Client: What surface does this nanobody cover on its target, a toxin from Pantoea?

Target sequence: MTLKISQEAQEDIHDIRRYTAKNWGKAKAIEYILQLQLTMKTLEKSPQLGIERDEIRAGARSFPCGRHIIFYRALADGIVVTAVLGQLQDPKRHL

Starting nanobody: QVQLVESGGGLVQAGGSLRLSCAASGSISSFNLMGWYRQAPGKQRELVAVILFDWFREYADSVEGRSTISSDNAKNTVYLQLSSLKPEDTAVYYCNARLTDPGDPGKEYDYWGQGTQVTVSS

The two are predicted to dock like this:
């Protein structure tokens, strides 16, 4: 099984860390990032759990986690996470 | 059935450096988080540094800029490099690992090492 996280999604995770740490402290930020990681590992094992989002990009899927949505696509043996966006963000505007 | 063994602690003069190591052994499929916490006498255990995804790092404010956490996934080992040590860094340093068993994804397991003493003299 393979869990890949694109450079853009890694930057999204850093942005989430900065926002969460600033507002609620580093301990809360760590727990939230861990929640994102655990969800991504669940999707790696079961990529079909997310909703198809072909209107954004062919093959895209999404799955909610906390206040964010994980965007990913399936691989032969796992997933690649392509973005982690706030639930109010427009994925087409952010790609 | 995961065991964490810390090493690298000891007595060091202020301004010095130490590299702590934490080797994980046992039935390990993957880490969710590995990290370091410390506890000085009479104080609560506090965060020092963590690593997630083998690339995401976070540090306590008290050590940011003078510490580096890194991992060697082939050896299931995490390292903490501390530099510019101060007497205030004197504490028992504990390795922490959080895992999810693939057979039980709803349950997170939290493992701690026995600790390694770091003493910084002035």
């Amino acid at each position: 099984m393979t869990l890949k996280i694109s450079q853009e999604a890694q930057e999204d995770i850093h942005d989430i860390r900065r926002y969460t740490a600033k507002n609620w402290g580093k301990a809360k930020a760590i727990e939230y990032i861990l929640q994102l990681q655990l969800t991504m590992k669940t999707l790696e094992k079961s990529p079909q759990l997310g909703i198809e989002r072909d209107e954004i990009r062919a093959g895209a899927r999404s799955f909610p986690c906390g206040r964010h949505i994980i965007f990913y696509r399936a691989l032969a043996d796992g997933i690649v996470v392509t973005a982690v966006l706030g639930q109010l963000q427009d994925p087409k505007r952010h790609l | 059935q995961v065991q964490l063994v810390e090493s690298g602690g000891g007595l060091v003069q202020a301004g010095g450096s130490l590299r702590l190591s934490c080797a994980a052994s046992g039935s390990i499929s993957s880490f969710n988080l590995m990290g370091w916490y410390r506890q000085a006498p009479g104080k609560q255990r506090e965060l020092v540094a963590v690593i997630l995804f083998d690339w995401f790092r976070e540090y306590a404010d008290s050590v940011e800029g003078r510490s580096t956490i890194s991992s060697d996934n082939a050896k299931n080992t995490v390292y903490l490099q501390l530099s510019s040590l101060k007497p205030e860094d004197t504490a028992v340093y504990y390795c922490n690992a959080r895992l999810t068993d693939p057979g039980d994804p709803g349950k997170e397991y939290d493992y701690w090492g026995q600790g390694t003493q770091v003493t910084v003299s002035s």

Consultant: It covers a mostly helical face, where target Ile13, Ile30, Ile33 and Leu34 offer hydrophobic surface alongside the positively charged Arg17, Lys26 and Lys41. The binder's CDR2 loop supplies much of the contact. Every structure and effect on binding described here is computed, not measured. Numbering runs sequentially along each chain, without an antibody scheme.

Client: The first step puts histidine in place of Arg98 and threonine in place of Gly106, in the binder's CDR3. Arg98 forms a salt bridge with target Glu31, while Gly106 has no lasting contact. What happens?

Consultant: The modelled interaction gets stronger, so this becomes the baseline, the design that further substitutions build on and are compared with. His98 trades the salt bridge for packing against target Leu34 and Leu38, and binder Pro105 reaches target Lys45. A compact ring may suit those leucines, though Thr106, which stays off the target, could contribute indirectly.

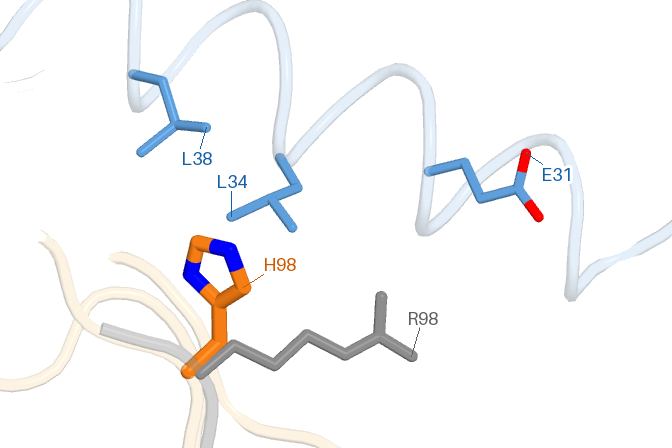
Histidine in place of Arg98 beside target Glu31, Leu34 and Leu38, with the old side chain gray, the new one orange and target residues blue. Here and below, any dashes link polar atoms that lie close in one sampled model; the text counts only contacts that most of the models share.

Client: Next come serine in place of Phe31, phenylalanine in place of Leu33 and arginine in place of Glu58. The first two residues only graze the target, while Glu58 pairs with target Arg17 and lies against Lys26 and Ile30.

Consultant: This design is far less likely to bind, by the model, and has no reliable placement on the target. Repulsion between the new arginine and target Arg17 and Lys26 is plausible, but the CDR1 substitutions may share responsibility.

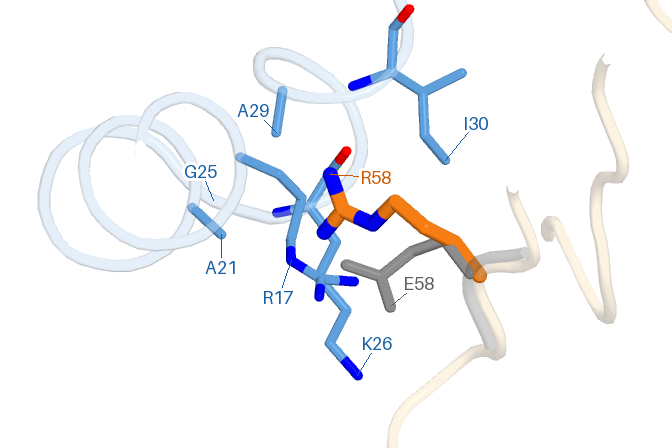
Arginine in place of Glu58, overlaid on the baseline's pose near target Arg17, Lys26 and Ile30.

Client: What about proline in place of Trp55, with alanine in place of Glu58, the partner of target Arg17? Trp55 rests on target Ile5, Gln10, Ile13 and His14.

Consultant: The modelled interaction gets much weaker, and the binder's position is too uncertain to assign contacts. Both substitutions remove contact surface, and proline may also distort CDR2 by restricting its backbone.

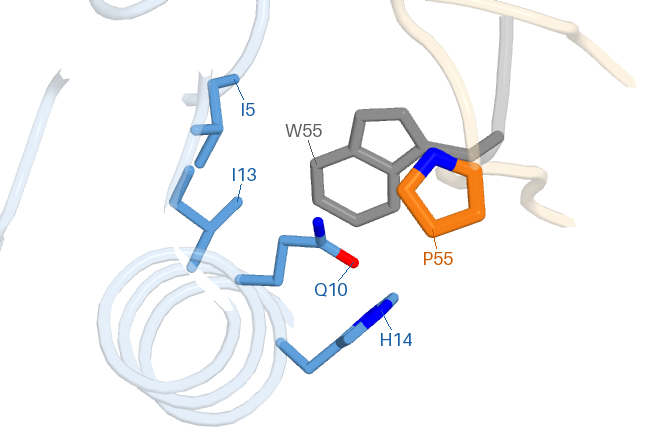
Proline in place of Trp55, with target Ile5, Gln10, Ile13 and His14.

Client: Suppose the binder has isoleucine in place of Phe31, isoleucine in place of Leu52 and asparagine in place of Thr100. Leu52 sits against target Ile33 and Leu34, Phe31 brushes target Gln37 and Lys41, and Thr100 brushes target Leu38.

Consultant: By the model, it is less likely to bind. Ile52 adds target Gln37, the Ile31 backbone hydrogen-bonds to target Lys41, and Asn100 meets target Leu38. However, binder Ser30, His98 and Pro105 lose their contacts with target Lys41, Leu38 and Lys45, respectively. The local gains may come at the cost of shifting the loops.

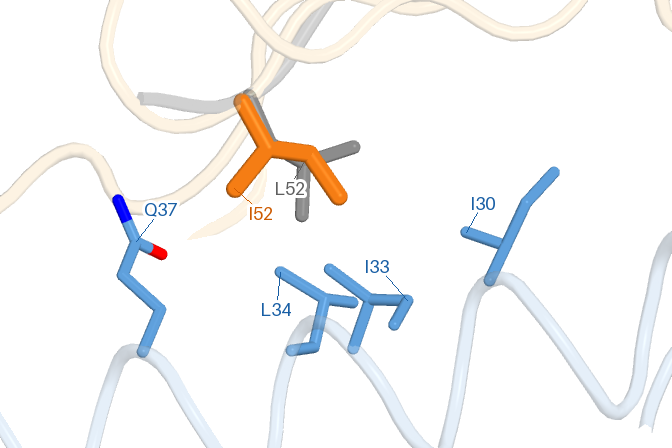
Isoleucine in place of Leu52, near target Ile30, Ile33, Leu34 and Gln37.

Client: And tyrosine in place of Phe53, with proline in place of Gly103? Phe53 nestles among target Ile5, Ile13, Ile33, Gln37 and Met40, whereas Gly103 just reaches target Lys45.

Consultant: That weakens the modelled interaction greatly. Tyr53 keeps only target Ile5 and Gln37, Pro103 has no stable contact, and CDR1 loses hydrogen bonds, although binder Asp101 gains a salt bridge to target Lys45. Tyrosine's hydroxyl is probably costly to bury in such a hydrophobic pocket, though proline may matter too.

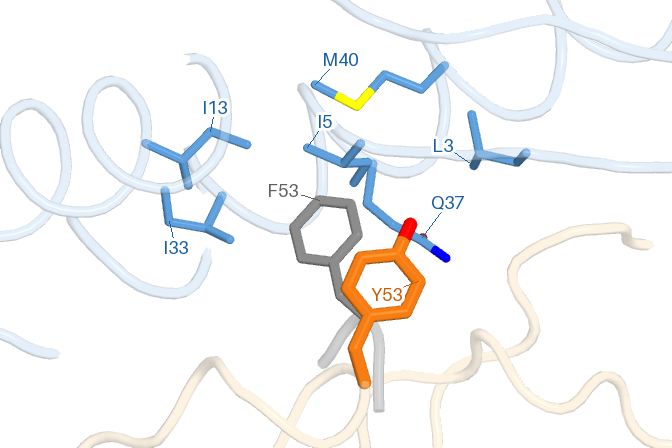
Tyrosine in place of Phe53, among target Ile5, Ile13, Ile33, Gln37 and Met40.

Client: How does phenylalanine in place of Tyr59 fare alongside lysine in place of Glu108? Tyr59 makes a backbone hydrogen bond to target Lys26, and Glu108 skims target Leu38.

Consultant: Binding is less likely, by the model. Phe59 preserves the backbone bond, which needs no hydroxyl, while Lys108 makes no lasting contact. Binder Ser30, His98 and Pro105 again lose contacts. Reversing a charge may disturb CDR3, but this step cannot separate that from the missing hydroxyl.

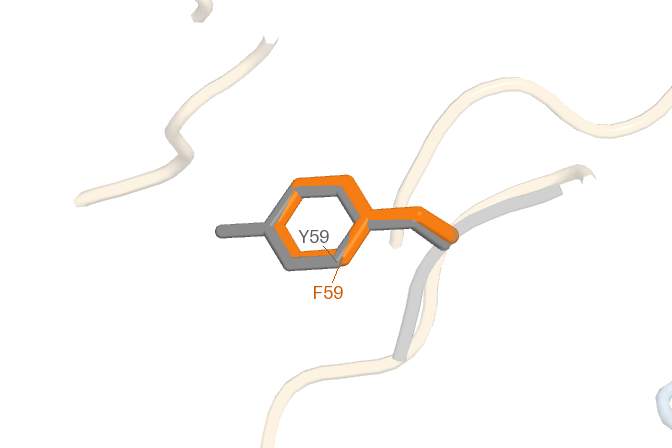
Phenylalanine in place of Tyr59, with no target residue near enough to draw.

Client: Within CDR3, take leucine in place of Gly103, threonine in place of Glu108 and glutamate in place of Asp110. Gly103 and Glu108 lightly touch target Lys45 and Leu38, respectively, and Asp110 has no regular target partner.

Consultant: The modelled interaction gets weaker. Thr108 settles against target Leu38 as binder His98 leaves it, and the other new residues stay off the target. That exchange does not clearly explain the decline.

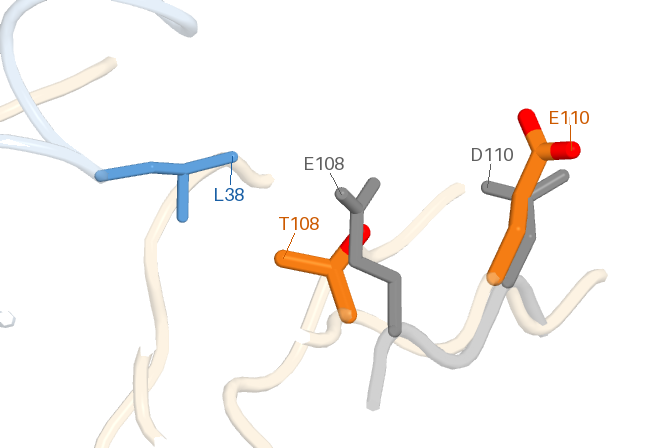
Threonine in place of Glu108 and glutamate in place of Asp110, with target Leu38.

Client: Back in CDR2, what follows from glutamate in place of Arg57 and tyrosine in place of Glu58? Arg57 grazes target Arg17, with which Glu58 forms its salt bridge.

Consultant: The result is a much weaker modelled interaction. Tyr58 lies against target Arg17, Lys26 and Ile30 without the salt bridge, and Glu57 supplies no replacement. Perhaps the bulky ring does not fit well enough to repay the lost charge pairing.

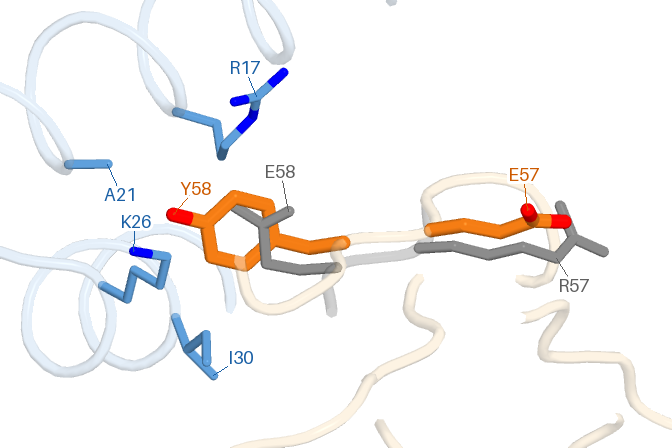
Tyrosine in place of Glu58 and glutamate in place of Arg57, near target Arg17, Lys26 and Ile30.

Client: Now consider methionine in place of Ser30 and glycine in place of Phe56. Ser30 hydrogen-bonds to target Lys41, and Phe56 covers target Ile13, His14, Arg17 and Ile33.

Consultant: The model makes this design less likely to bind. Met30 has no steady partner, and Gly56 only brushes target His14 and Arg17. Binder Asp54 and Trp55 gain backbone hydrogen bonds to those same residues, but these probably cannot replace an aromatic ring covering hydrophobic surface.

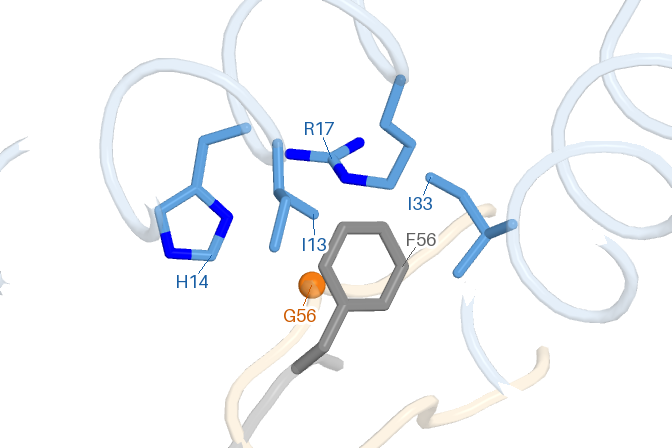
Glycine in place of Phe56, with target Ile13, His14, Arg17 and Ile33.

Client: What of glutamate in place of Ser30 and glutamine in place of Glu58? These alter the binder's partners for target Lys41 and Arg17.

Consultant: Here the modelled interaction weakens sharply. Gln58 still rests on target Arg17, Lys26 and Ile30 but, being neutral, forms no salt bridge. Glu30 hardly reaches target Lys41, and binder Asn32 loses its hydrogen bond there. Giving up polar links at both sites without new packing is a likely cause.

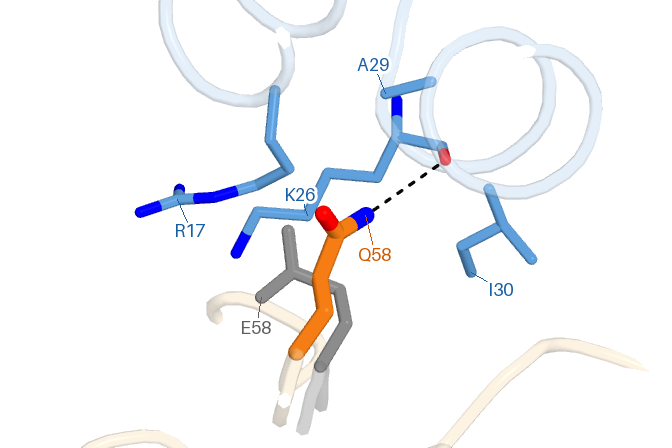
Glutamine in place of Glu58, beside target Arg17, Lys26, Ala29 and Ile30.

Client: Another step combines threonine in place of Val50, methionine in place of Leu52 and arginine in place of Phe53. Val50 touches target Ile30, Leu52 touches target Ile33 and Leu34, and Phe53 occupies the hydrophobic pocket.

Consultant: Binding becomes far less likely, by the model, and no dependable arrangement of the complex emerges. Polar threonine and charged arginine presumably suit this oily surface poorly, although no single substitution can be blamed.

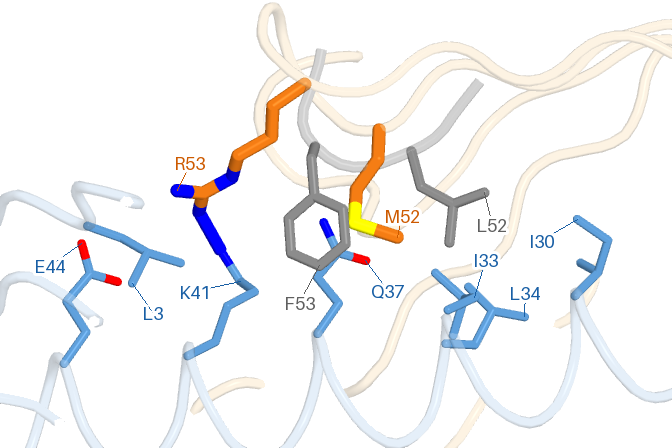
Arginine in place of Phe53 and methionine in place of Leu52, with target residues including Ile33, Leu34 and Gln37.

Client: How about proline in place of Phe31 and histidine in place of Asn32? Phe31 makes only glancing contact. Asn32 has a backbone hydrogen bond to target Gln37, touches Leu38, and both touches and hydrogen-bonds to Lys41.

Consultant: The modelled interaction gets far weaker. Pro31 is off the target, and His32 scarcely meets target Gln37. Binder Leu52 and Phe53 also lose target Leu34 and Ile13, respectively, suggesting that a reshaped CDR1 can unsettle the neighbouring hydrophobic contacts.

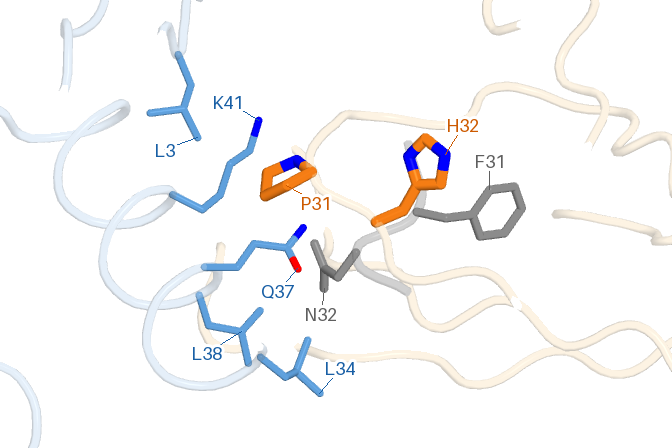
Histidine in place of Asn32 and proline in place of Phe31, near target Gln37, Leu38 and Lys41.

Client: And aspartate in place of Glu58, with threonine in place of Glu108? The former glutamate bridges to target Arg17, and the latter skims target Leu38.

Consultant: This one is about as likely to bind as the baseline, by the model, and is not carried forward. Asp58 retains the salt bridge and target Ile30 but no longer reaches target Lys26, which also loses its bridge to binder Glu64. Keeping the negative charge may be why the shorter side chain is tolerated.

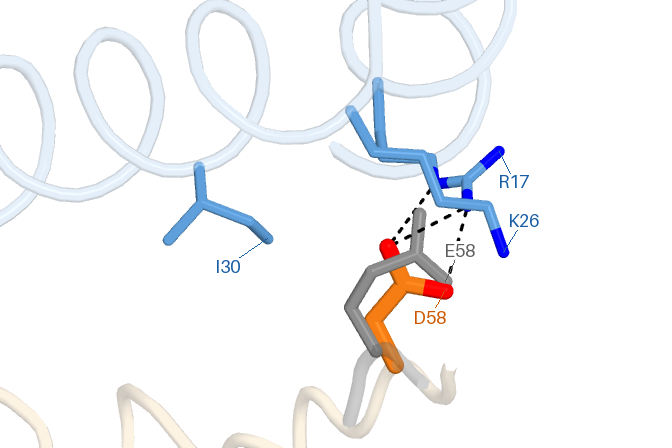
Aspartate in place of Glu58, with target Arg17, Lys26 and Ile30.

Client: Next are valine in place of Leu52, phenylalanine in place of Tyr59 and glutamate in place of Gly103. Leu52 lies on target Ile33 and Leu34, Tyr59 bonds to target Lys26, and Gly103 grazes target Lys45.

Consultant: Together they make the modelled interaction much weaker. Glu103 gains a salt bridge to target Lys45 and Phe59 keeps the backbone bond, but Val52 exchanges target Leu34 for Gln37, and binder Trp55 loses target Ile5. A peripheral charge pair may be worth less than that central packing.

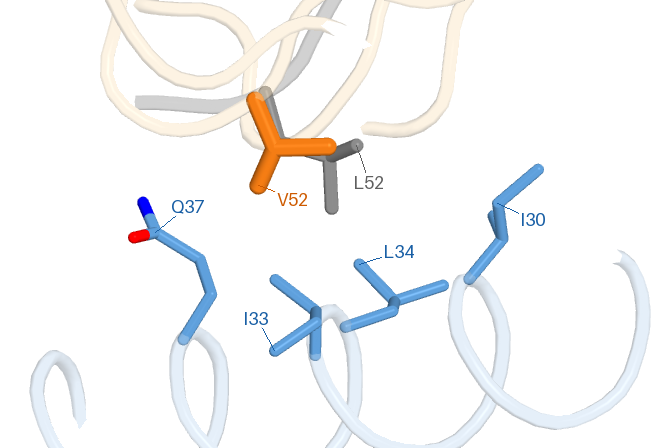
Valine in place of Leu52, near target Ile30, Ile33, Leu34 and Gln37.

Client: What if tyrosine in place of Phe53, the pocket residue, comes with tyrosine in place of Gly103, beside target Lys45?

Consultant: By the model, that design is much less likely to bind. Tyr53 loses steady contact altogether, Tyr103 only brushes target Lys45, and CDR1 contacts shift from binder Ser30 and Asn32 toward Phe31. The repeated pattern supports the idea that the pocket disfavors a hydroxyl.

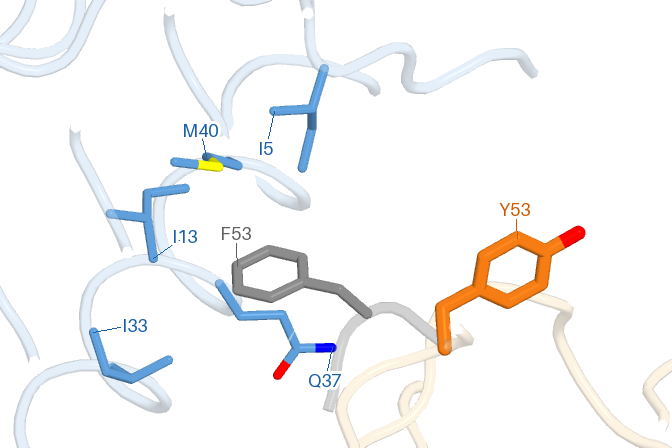
Tyrosine in place of Phe53, shown with target Ile5, Ile13, Ile33, Gln37 and Met40.

Client: Then take tryptophan in place of Phe53, threonine in place of Arg57 and isoleucine in place of Glu58. That changes the pocket residue, a light contact with target Arg17, and the salt bridge to it.

Consultant: The modelled interaction gets stronger, and this becomes the baseline. Trp53 keeps the pocket contacts, Thr57 still grazes target Arg17, and Ile58 lies against target Arg17, Lys26, Ile30 and now Ala29. Binder Ser30 and Asn32 give up some contacts. The larger ring may fill the pocket more fully, and isoleucine's hydrophobic packing may offset the salt bridge, but the credit belongs to the combination.

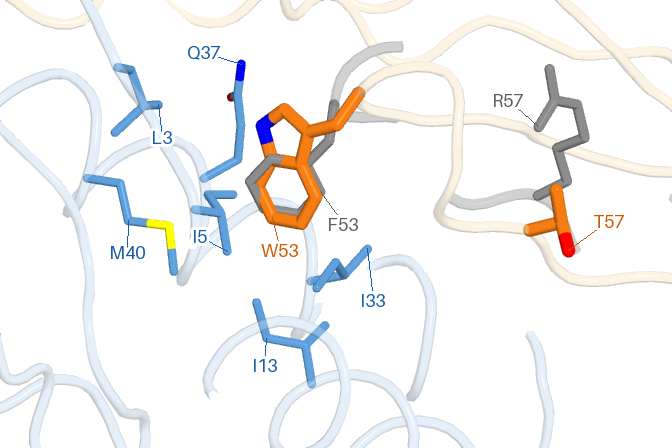
Tryptophan in place of Phe53 and threonine in place of Arg57, with target Ile5, Ile13, Ile33, Gln37 and Met40.

Client: On that baseline, what do valine in place of Phe31 and phenylalanine in place of Leu33 do? Phe31 now rests on target Leu3 and Gln37, with a backbone hydrogen bond to the latter, and Leu33 meets target Leu34.

Consultant: They leave the design less likely to bind, by the model. Val31 barely reaches target Lys41, Phe33 contacts target Ile30, and binder Trp53 loses target Met40. Binder Asn32 regains hydrogen bonds, apparently too little to compensate for the disturbed packing.

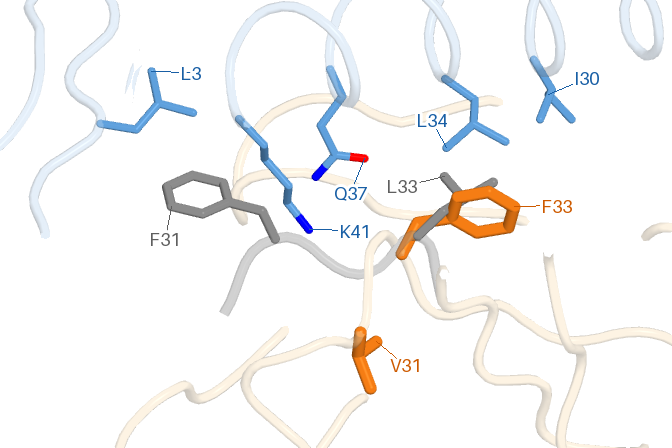
Phenylalanine in place of Leu33 and valine in place of Phe31, near target Leu3, Ile30, Leu34, Gln37 and Lys41.

Client: What about glycine in place of Ser30 and glutamate in place of Asp110? Neither residue consistently touches the target in this baseline.

Consultant: The design is more likely to bind, by the model, and both substitutions join the baseline. Neither new residue holds a target contact, but binder Asn32 gains a hydrogen bond to target Gln37, and binder Leu47 reaches target Lys26. Glycine's flexibility might help CDR1 settle, though the contacts leave the cause open.

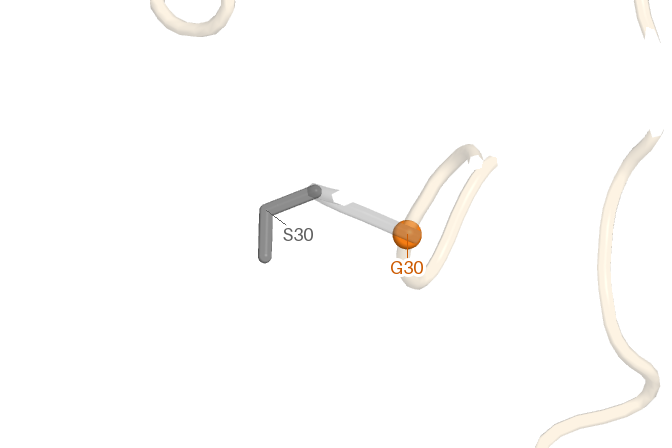
Glycine in place of Ser30, with no target residue close enough to show.

Client: And serine in place of Asp54, tyrosine in place of Gly103 and arginine in place of Tyr109? Gly103 skims target Lys45, and the others have no lasting contact.

Consultant: The modelled interaction is essentially unchanged, so the baseline stays. None of the new side chains engages the target, which probably explains the tolerance.

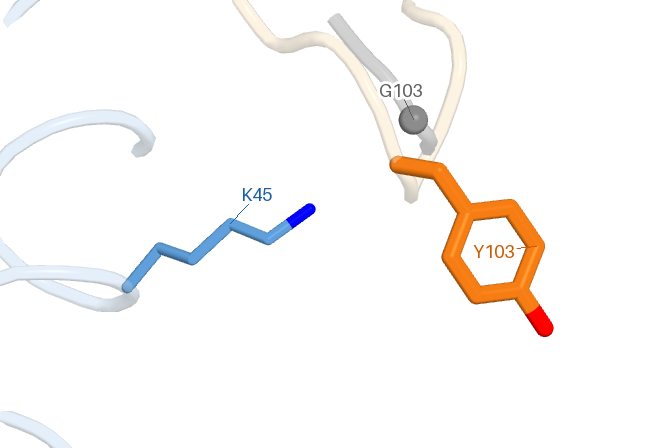
Tyrosine in place of Gly103, with target Lys45.

Client: Which design comes out best overall?

Consultant: It is the baseline carrying Gly30, Trp53, Thr57, Ile58, His98, Thr106 and Glu110. By the model, it is far more likely to bind than the starting nanobody.

Its sequence is: QVQLVESGGGLVQAGGSLRLSCAASGSISGFNLMGWYRQAPGKQRELVAVILWDWFTIYADSVEGRSTISSDNAKNTVYLQLSSLKPEDTAVYYCNAHLTDPGDPTKEYEYWGQGTQVTVSS

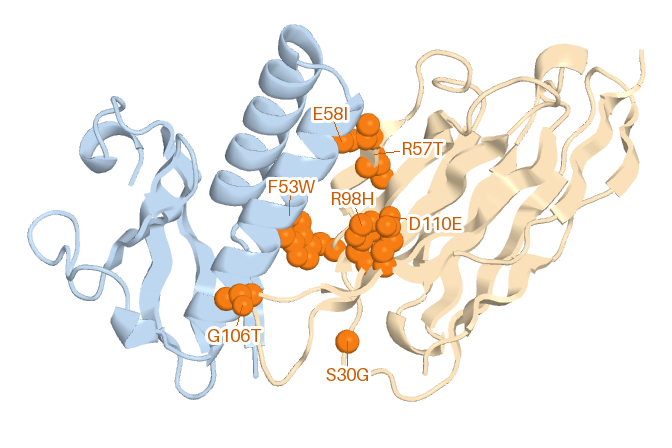
The whole final complex, with the target pale blue, the binder pale orange and side chains that differ from the start as orange spheres.

Client: So what does this target want from a binder?

Consultant: The predictions favor a hydrophobic, aromatic CDR2. Binder Trp53 fills the pocket formed by target Ile5, Ile13, Ile33, Gln37 and Met40, while binder Trp55 and Phe56 cover the helix around target Ile13, supported by leucine at binder position 52. Binder Leu47 and Val50 cover target Ile30, and binder Leu33 and His98 cover target Leu34.

For polar contacts, they favor binder Asn32 at target Gln37, and binder Asp61 and the Tyr59 backbone at target Lys26. Binder position 58 can carry an acid that pairs with target Arg17 or, in company with Trp53 and Thr57, an isoleucine that packs there.

They disfavor designs with tyrosine or arginine at binder position 53, those lacking a ring at 55 or 56, and those with arginine, alanine, glutamine or tyrosine at 58. New salt bridges to target Lys45 do not rescue the modelled interaction when central packing suffers. Since every step combines substitutions, each preference at a single position remains an inference.